Client: The target is a YlxR domain-containing protein from Bacillota: MRKIPQRTCIVCGEKIDKKNLIRVVKNKEGEVFYDPTGKANGRGAYLCGSDECTEAILKKNALNRAFKMEIDEAVKLKIMDDVKNAKK

The starting binder is a nanobody: EVQLVESGGGLVKPGGSLRLSCAASGFTVDDNWLAWFRQAPGKEREFVSKIFLLDLTHYADSVKGRFTISRDNAKNSLYLQMNSLRAEDTAVYYCARVNLVGGEEEFIWGQGTLVTVSS

Here is the predicted structure of the unmutated complex.
């Protein structure tokens, strides 16, 4: 079996297999959203999916730093909620 | 302007302790990944310790149990407590801010502070 690519959680720094990570994408239009497919066009930022790291989407500027942009609180809230709902 | 200024280096005997400080400006230590690296004479810069968001920490195997990374949000500062120092810990110690952009670590470095461990 070939080695599965790993990504680093932008909050806690854990390296885990890409297929087990949560992907948030910034597209060319500057929109930032949760990507459940892993295939949306754009730059990816990844989270480990723990409750603490998911909550940090809203509480910390991890996404702002990953994408080098300001991100509205409403956008962060929607992303956090989408990620939480996907875990069900 | 983003700046990192290290202090607290000096001469210490084996088995001794030092606490390094890194004063940050232009960003908050609370909301960034931060790290200590070191560079011994004639060697490449090497990882010592890193602190992530939510205060999760990593250490190089050679310093585990002896060094402790921490931060103080009120003083906007990063620290490295170094105990049980050994001659091989002699190096210039660098504070760094780390950003993860597109899966690549991007660093902003301080100027460094010299630690010499010698009899």
């Amino acid at each position: 079996m070939r080695k599965i690519p790993q990504r680093t959680c932008i909050v806690c720094g854990e390296k885990i297999d890409k297929k087990n990570l949560i992907r948030v994408v910034k597209n060319k239009e500057g929109e930032v959203f949760y990507d459940p497919t892993g295939k949306a066009n754009g730059r990816g930022a990844y989270l480990c999916g723990s409750d603490e790291c998911t909550e940090a989407i809203l509480k910390k500027n991890a996404l702002n730093r990953a994408f080098k942009m300001e991100i509205d609180e409403a956008v962060k809230l929607k992303i956090m909620d989408d990620v939480k709902n996907a875990k069900k | 302007e983003v700046q990192l200024v290290e202090s607290g280096g000096g001469l210490v005997k084996p088995g001794g302790s030092l606490r390094l400080s890194c004063a940050a400006s232009g960003f908050t230590v609370d909301d960034n990944w931060l790290a200590w690296f070191r560079q011994a004479p004639g060697k490449e810069r090497e990882f010592v310790s890193k602190i992530f968001l939510l205060d999760l920490t990593h250490y190089a195997d050679s310093v585990k149990g002896r060094f402790t990374i921490s931060r103080d949000n009120a003083k906007n500062s990063l620290y490295l407590q170094m105990n049980s120092l050994r001659a091989e810990d002699t190096a210039v110690y660098y504070c760094a801010r780390v950003n993860l952009v597109g899966g690549e670590e991007e660093f902003i470095w301080g100027q460094g502070t010299l630690v010499t461990v010698s009899s």

Where does it sit?

Consultant: In the model, CDR2 and binder Trp33 cover the target's strand-and-loop stretch from Thr8 to Gly13. Elsewhere on the target, CDR1 meets Lys60, Asn61 and Arg65, and CDR3 reaches Thr8 and Lys68. Numbering is sequential along each chain, with no antibody scheme. All structures and binding outcomes here are computed, and none has experimental support.

Client: Is Phe52→Glu + Val101→Ile harmful or helpful? Binder Phe52 rests on target Cys12 and Gly13, and Val101 on target Lys68.

Consultant: Very harmful, the prediction suggests. No reliable pose emerges. Replacing a packed ring with a charge is a plausible cause, but the two mutations cannot be separated.

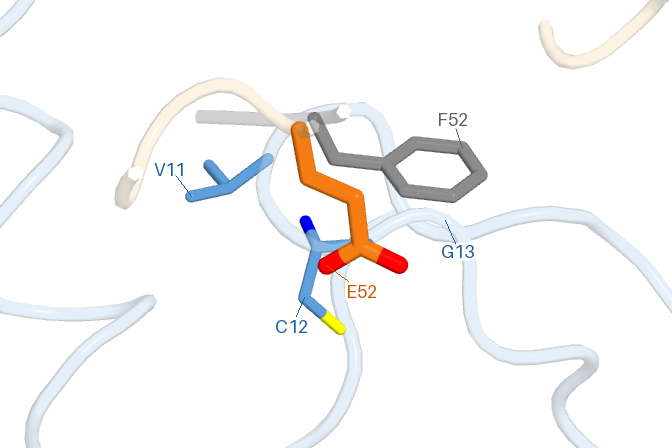
Phe52→Glu beside target Val11, Cys12 and Gly13, with the old side chain gray, the new one orange and target residues blue. The close-ups each come from a single predicted structure, whose polar contacts are dashed; the text counts only contacts that most of the models share.

Client: Is it correct that Asp30→Glu + Leu100→Asp outperforms the parent sequence? Binder Asp30 forms a salt bridge with target Lys60, and Leu100 touches target Thr8.

Consultant: Incorrect; it is predicted to underperform badly. Its placement is uncertain. The longer acid may fit poorly, or the new charge may spoil leucine's packing site.

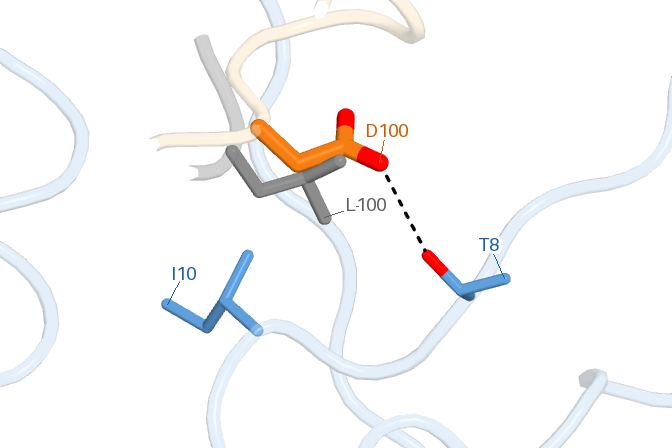
Leu100→Asp near target Thr8 and Ile10.

Client: Evaluate Glu106→Tyr: better binder, worse or equivalent? The glutamate pairs with target Lys68.

Consultant: A worse binder, as modelled. There is no dependable pose, but neutral tyrosine cannot keep a salt bridge, which probably explains the loss.

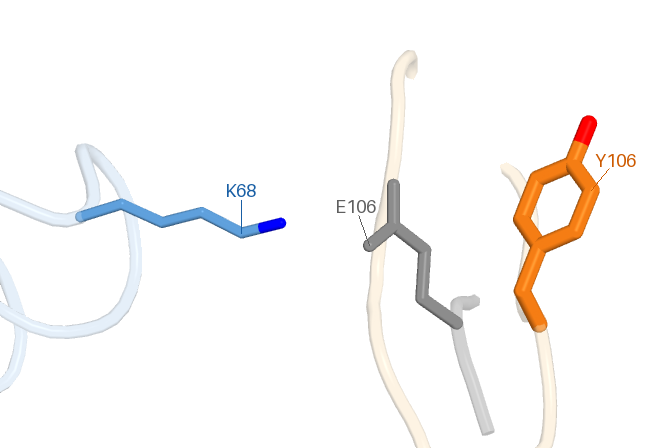
Glu106→Tyr with target Lys68.

Client: True or false: Val101→Glu would favor binding. The valine lies against target Lys68.

Consultant: False; it is expected to disfavor binding, and the binder's position is unresolved. An acid beside lysine sounds attractive, but lysine also has a long hydrocarbon stem, and this spot may prefer nonpolar contact.

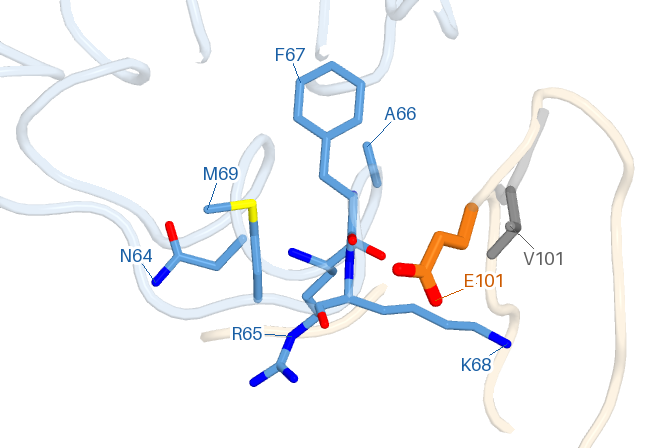
Val101→Glu laid onto the parent sequence's pose, beside target Asn64 through Met69.

Client: Assess whether Leu54→Val damages binding. This CDR2 leucine leans on target Val11 and Glu52.

Consultant: It does; predicted binding suffers. No trustworthy pose shows why, though valine may be too short to span both partners.

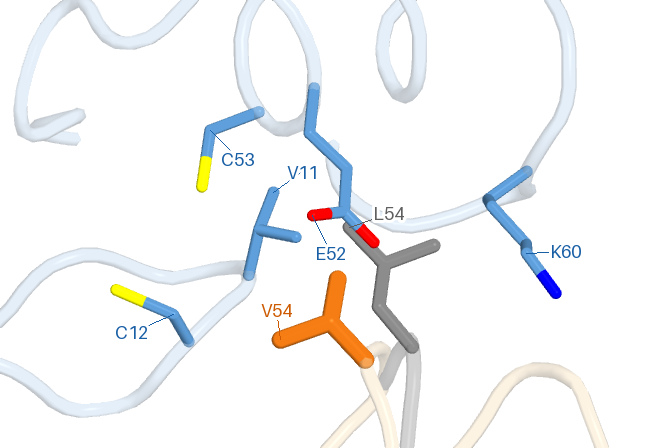
Leu54→Val among target Val11, Glu52 and Cys53.

Client: Is Leu54→Asn, at that same contact, harmful or helpful?

Consultant: Harmful, by the prediction, again without a clear pose. Asparagine is near leucine's size but polar, so hydrophobic character probably matters along with reach. The starting design remains the parent sequence.

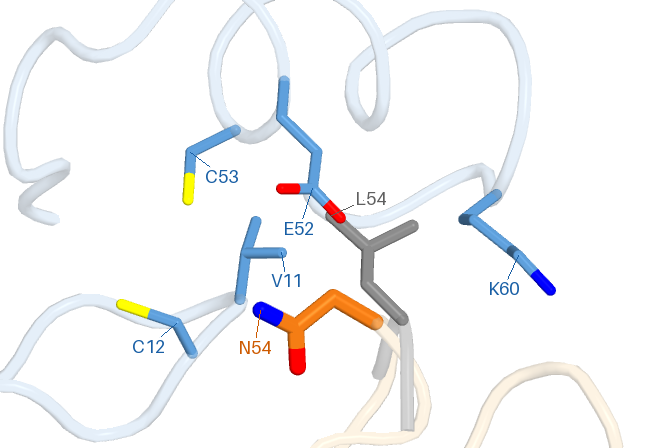
Leu54→Asn among target Val11, Glu52 and Cys53.

Client: Is it correct that Leu56→Val outperforms the parent sequence? This CDR2 leucine sits on target Cys12.

Consultant: Correct, by a large computed margin, so it becomes the parent sequence. Valine keeps the Cys12 contact, while binder Asn99 gains a hydrogen bond to the backbone of target Arg65. The loops may settle more favorably, though the local contacts don't explain so large a gain.

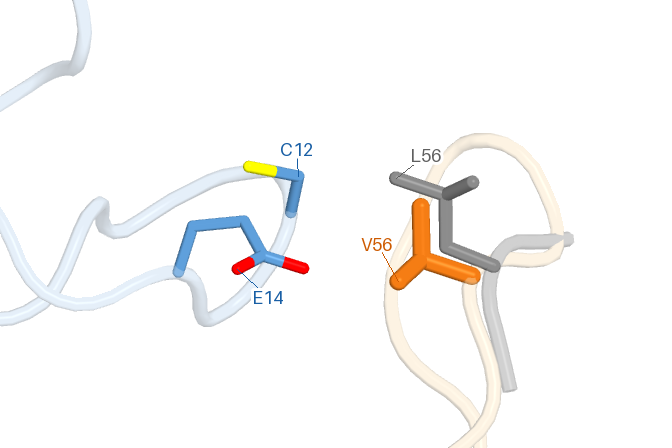
Leu56→Val next to target Cys12 and Glu14.

Client: Evaluate Asp30→Tyr + Leu54→Thr: better, worse or equivalent? In this parent sequence, Asp30 only grazes target Lys60, while Leu54 nestles against target Val11, Glu52 and Cys53.

Consultant: A far worse binder, in the model. Tyr30 hardly reaches the lysine, and Thr54 retains only Val11. Binder Asp31 and Trp33 lose hydrogen bonds to the target backbone at Asn61 and Val11, respectively. Reduced packing fits the other Leu54 trials, although tyrosine may share the blame.

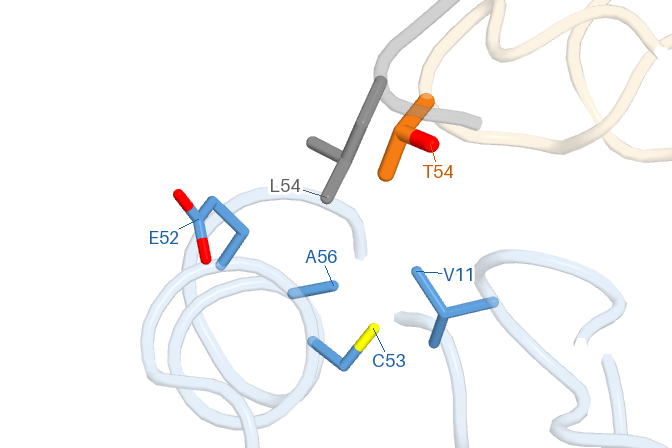
Leu54→Thr facing target Val11, Glu52, Cys53 and Ala56.

Client: True or false: Phe52→Thr + Val101→Met would favor binding. The ring covers target Cys12 and Gly13, and the valine meets target Lys68.

Consultant: False; it is predicted to disfavor binding. The pose shifts, with Thr52 hydrogen bonding to the backbone of target Val11 and Met101 contacting target Arg43, Ala45, Ala66 and Phe67. Binder Asp30 gains a salt bridge to target Arg65, but Asp31 loses its hydrogen bonds to target Asn61 and Arg65. The new contacts apparently don't repay the losses.

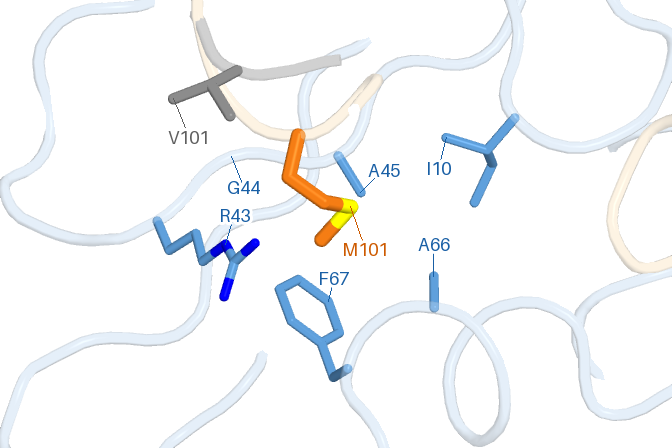
Val101→Met near target Arg43, Ala45, Ala66 and Phe67, with the old binder laid onto the new pose.

Client: Assess whether His58→Glu damages binding. This CDR2 histidine just brushes target Gly13 and Glu14.

Consultant: It doesn't; predicted binding improves, and Glu58 joins Val56 in the parent sequence. The glutamate makes no lasting target contact, although binder Asn32 now rests against target Arg65. General attraction to a positively charged target is possible, but the contacts offer no clear explanation.

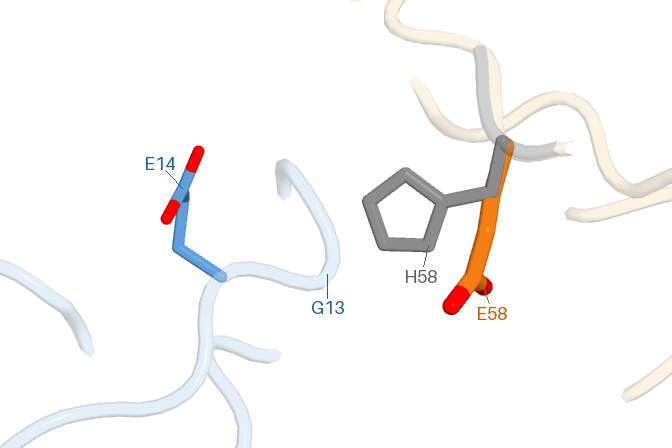
His58→Glu near target Gly13 and Glu14.

Client: Is Trp33→Met + Gly102→Asp harmful or helpful? The tryptophan hydrogen bonds to the target backbone at Ile10 and Val11 and lies against Ile10 and Gly13. The CDR3 glycine has no steady partner.

Consultant: Very harmful, as computed. Met33 keeps only the Ile10 packing. Asp102 engages target Arg43 and Gly44, and binder Glu58 pairs with target Lys15, yet binder Asp31 lets go of target Asn61. Methionine lacks tryptophan's ring NH donor, a likely cost, though either mutation could contribute.

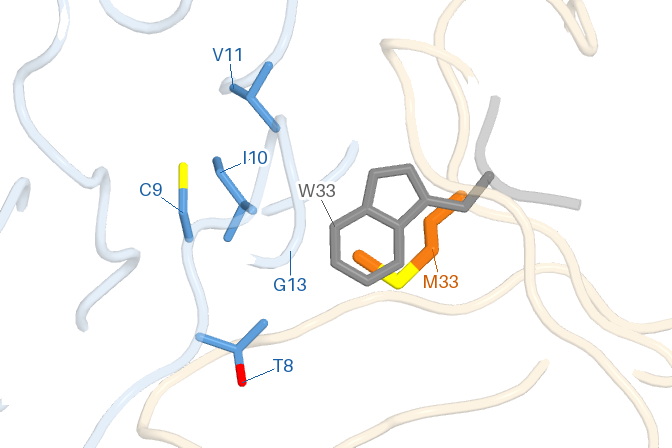
Trp33→Met against target Ile10, Val11 and Gly13.

Client: Is it correct that Asp30→Lys outperforms the parent sequence? The aspartate currently makes a salt bridge with target Lys60.

Consultant: Incorrect; it is expected to underperform severely. Lys30 forms a backbone hydrogen bond to Lys60 but brings like charges together. Binder Asp31 pairs with that target lysine and abandons target Asn61, so the charge reversal seems to disturb its neighbor too.

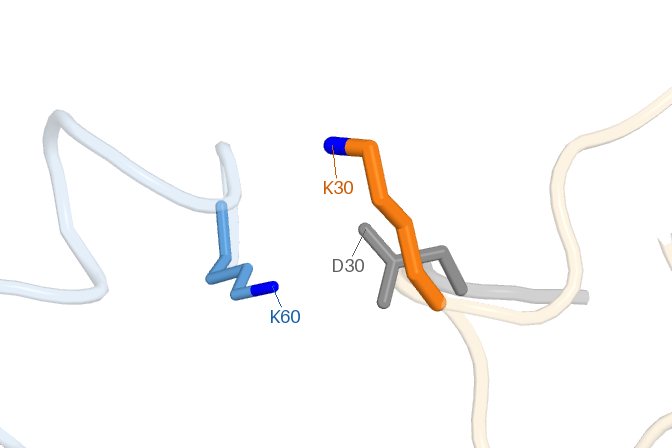
Asp30→Lys opposite target Lys60.

Client: Evaluate Trp33→Phe: better, worse or equivalent? This is the ring that bonds to the backbone of target Ile10 and Val11.

Consultant: A much worse binder, by prediction. Phenylalanine lies against both residues but hydrogen bonds to neither, and binder Asp31 loses its salt bridge with target Arg65. An aromatic ring alone appears insufficient without the donor.

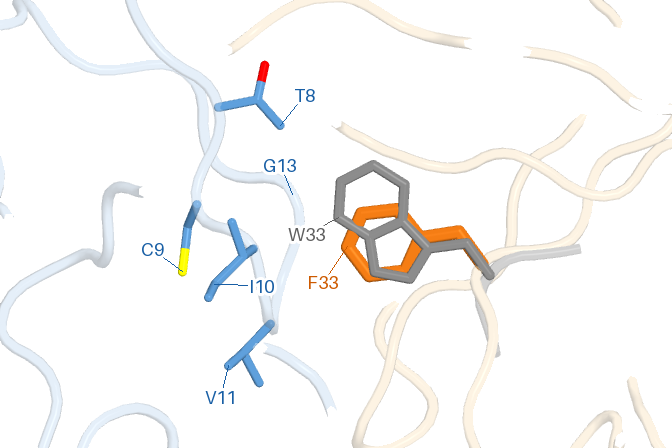
Trp33→Phe alongside target Ile10, Val11 and Gly13.

Client: True or false: Asp30→Gly, replacing the partner of target Lys60, would favor binding.

Consultant: False; modelled binding weakens. Glycine scarcely touches Lys60, and binder Asp31 again leaves target Asn61 to pair with the lysine. This suggests that Asp30 satisfies that charge, freeing its neighbor to make its own bonds.

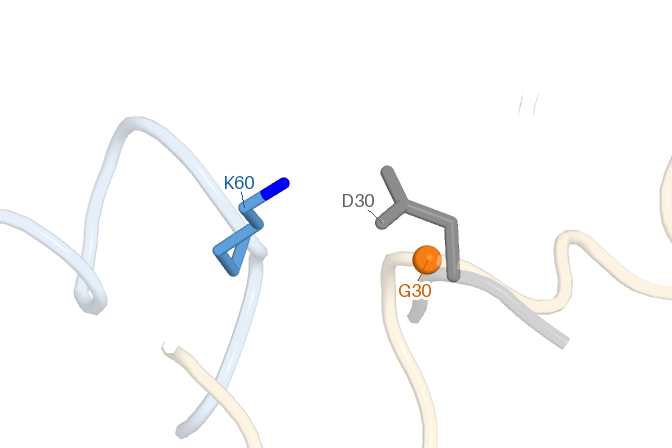
Asp30→Gly beside target Lys60.

Client: Assess whether Asp31→Gln + Glu106→Thr damages binding. Binder Asp31 hydrogen bonds with target Asn61 and Arg65 and pairs with the arginine's charge, while Glu106 pairs with target Lys68.

Consultant: It does; predicted binding suffers greatly, and no convincing pose is found. Removing both acids from a basic surface is the likely cause, with each one's share unknown.

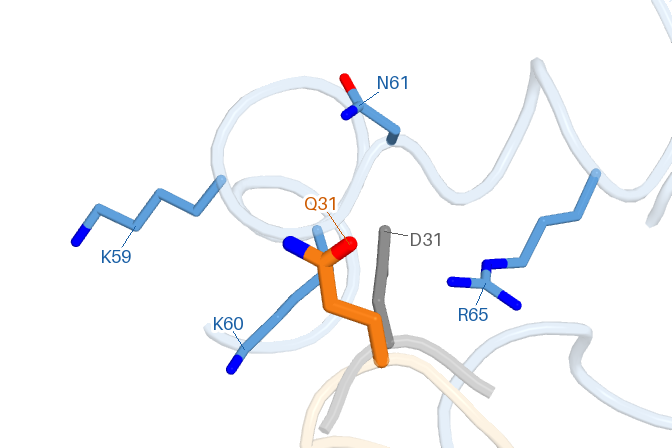
Asp31→Gln among target Lys59, Lys60, Asn61 and Arg65.

Client: Is Trp33→Leu + Leu53→Ile harmful or helpful? Binder Trp33 holds the target backbone at Ile10 and Val11. Binder Leu53 touches target Val11 and Lys60 and bonds to Val11, backbone to backbone.

Consultant: Very harmful, according to the model, which cannot place the binder reliably. Losing tryptophan's donor could be enough, so isoleucine's own effect stays unknown.

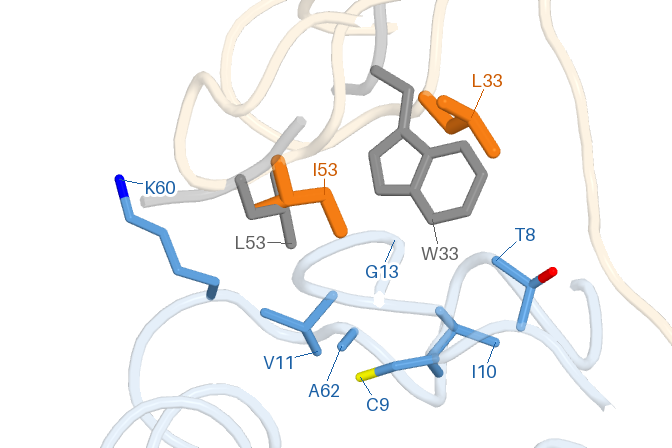
Trp33→Leu + Leu53→Ile around target Ile10, Val11, Gly13 and Lys60.

Client: Is it correct that Leu100→Asn outperforms the parent sequence? The leucine rests on target Thr8.

Consultant: Incorrect; it underperforms in the prediction. Asn100 merely skims target Thr8 and Ala66, although binder Trp33 picks up contact with Thr8. A polar amide probably replaces leucine's nonpolar surface poorly.

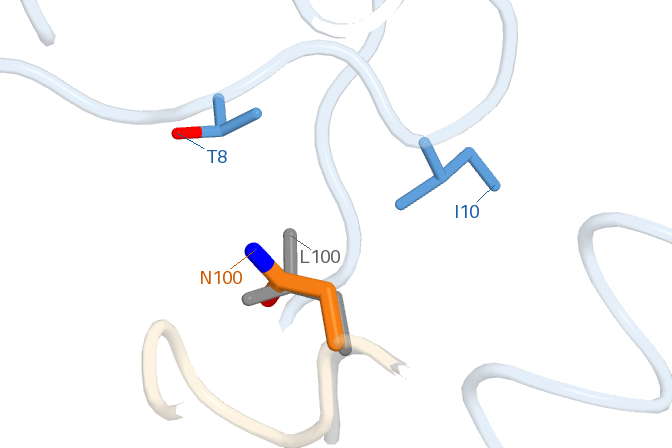
Leu100→Asn near target Thr8 and Ile10.

Client: Evaluate Val56→Arg + Val101→Tyr: better, worse or equivalent? The valines touch target Cys12 and Lys68, respectively.

Consultant: A better binder, as predicted, and both mutations are kept. Arg56 still lies on target Cys12, adds a hydrogen bond to its backbone and forms a salt bridge with target Glu14. Tyr101 spreads across target Arg43, Ala66, Phe67 and Lys68. Both seem to preserve an old contact while reaching new partners, so neither gets sole credit.

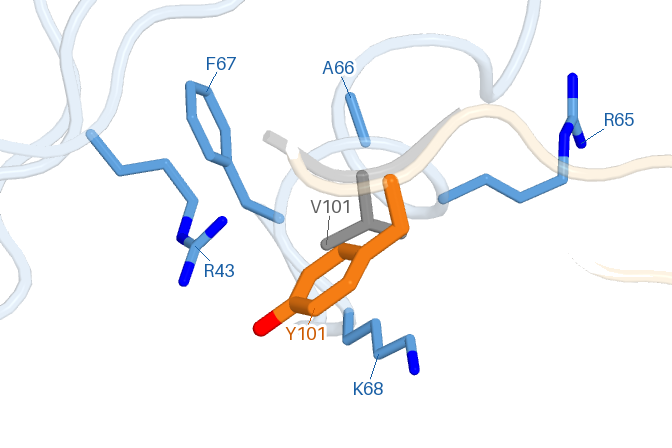
Val101→Tyr against target Arg43, Ala66, Phe67 and Lys68.

Client: Which design ranks highest overall?

Consultant: The one carrying Leu56→Arg + His58→Glu + Val101→Tyr relative to the start. Its interface is confidently modelled, and it is predicted to bind far better than the starting design: EVQLVESGGGLVKPGGSLRLSCAASGFTVDDNWLAWFRQAPGKEREFVSKIFLLDRTEYADSVKGRFTISRDNAKNSLYLQMNSLRAEDTAVYYCARVNLYGGEEEFIWGQGTLVTVSS

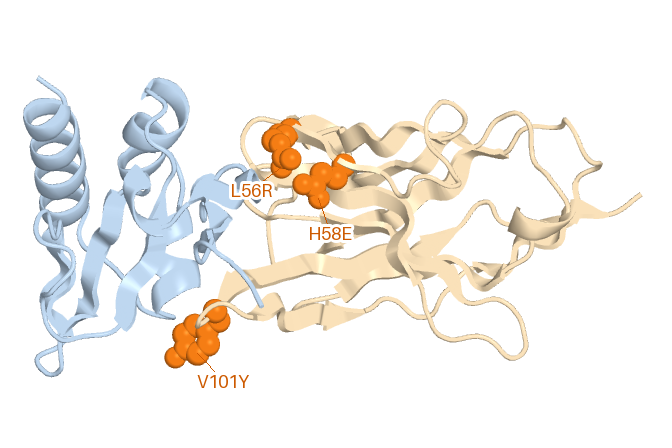
The whole final complex, with the target pale blue, the binder pale orange and side chains that differ from the start as orange spheres.

Client: So what does this target want from a binder?

Consultant: The predictions favor a close grip on the target's Ile10 to Gly13 stretch. Binder Trp33 supplies both a broad ring and a hydrogen bond donor, Leu53 pairs with the target backbone, and Phe52 and Leu54 add nonpolar packing, as does Leu100 on nearby target Thr8. They also favor acids facing the target's basic residues: binder Asp30 at Lys60, Asp31 at Arg65 and neighboring Asn61, and Glu106 at Lys68.

The room for change lies around that core. Binder position 56 does better with valine than leucine, and better again with arginine when tyrosine fills position 101. Glutamate is favored at 58 despite having no steady partner.

The predictions argue against replacing binder Trp33, even with another aromatic, shortening Leu54, making Leu54 or Leu100 polar, putting glutamate at 101, or removing the paired acids. Be wary, too, of new contacts that come at the cost of binder Asp31's hold on target Asn61.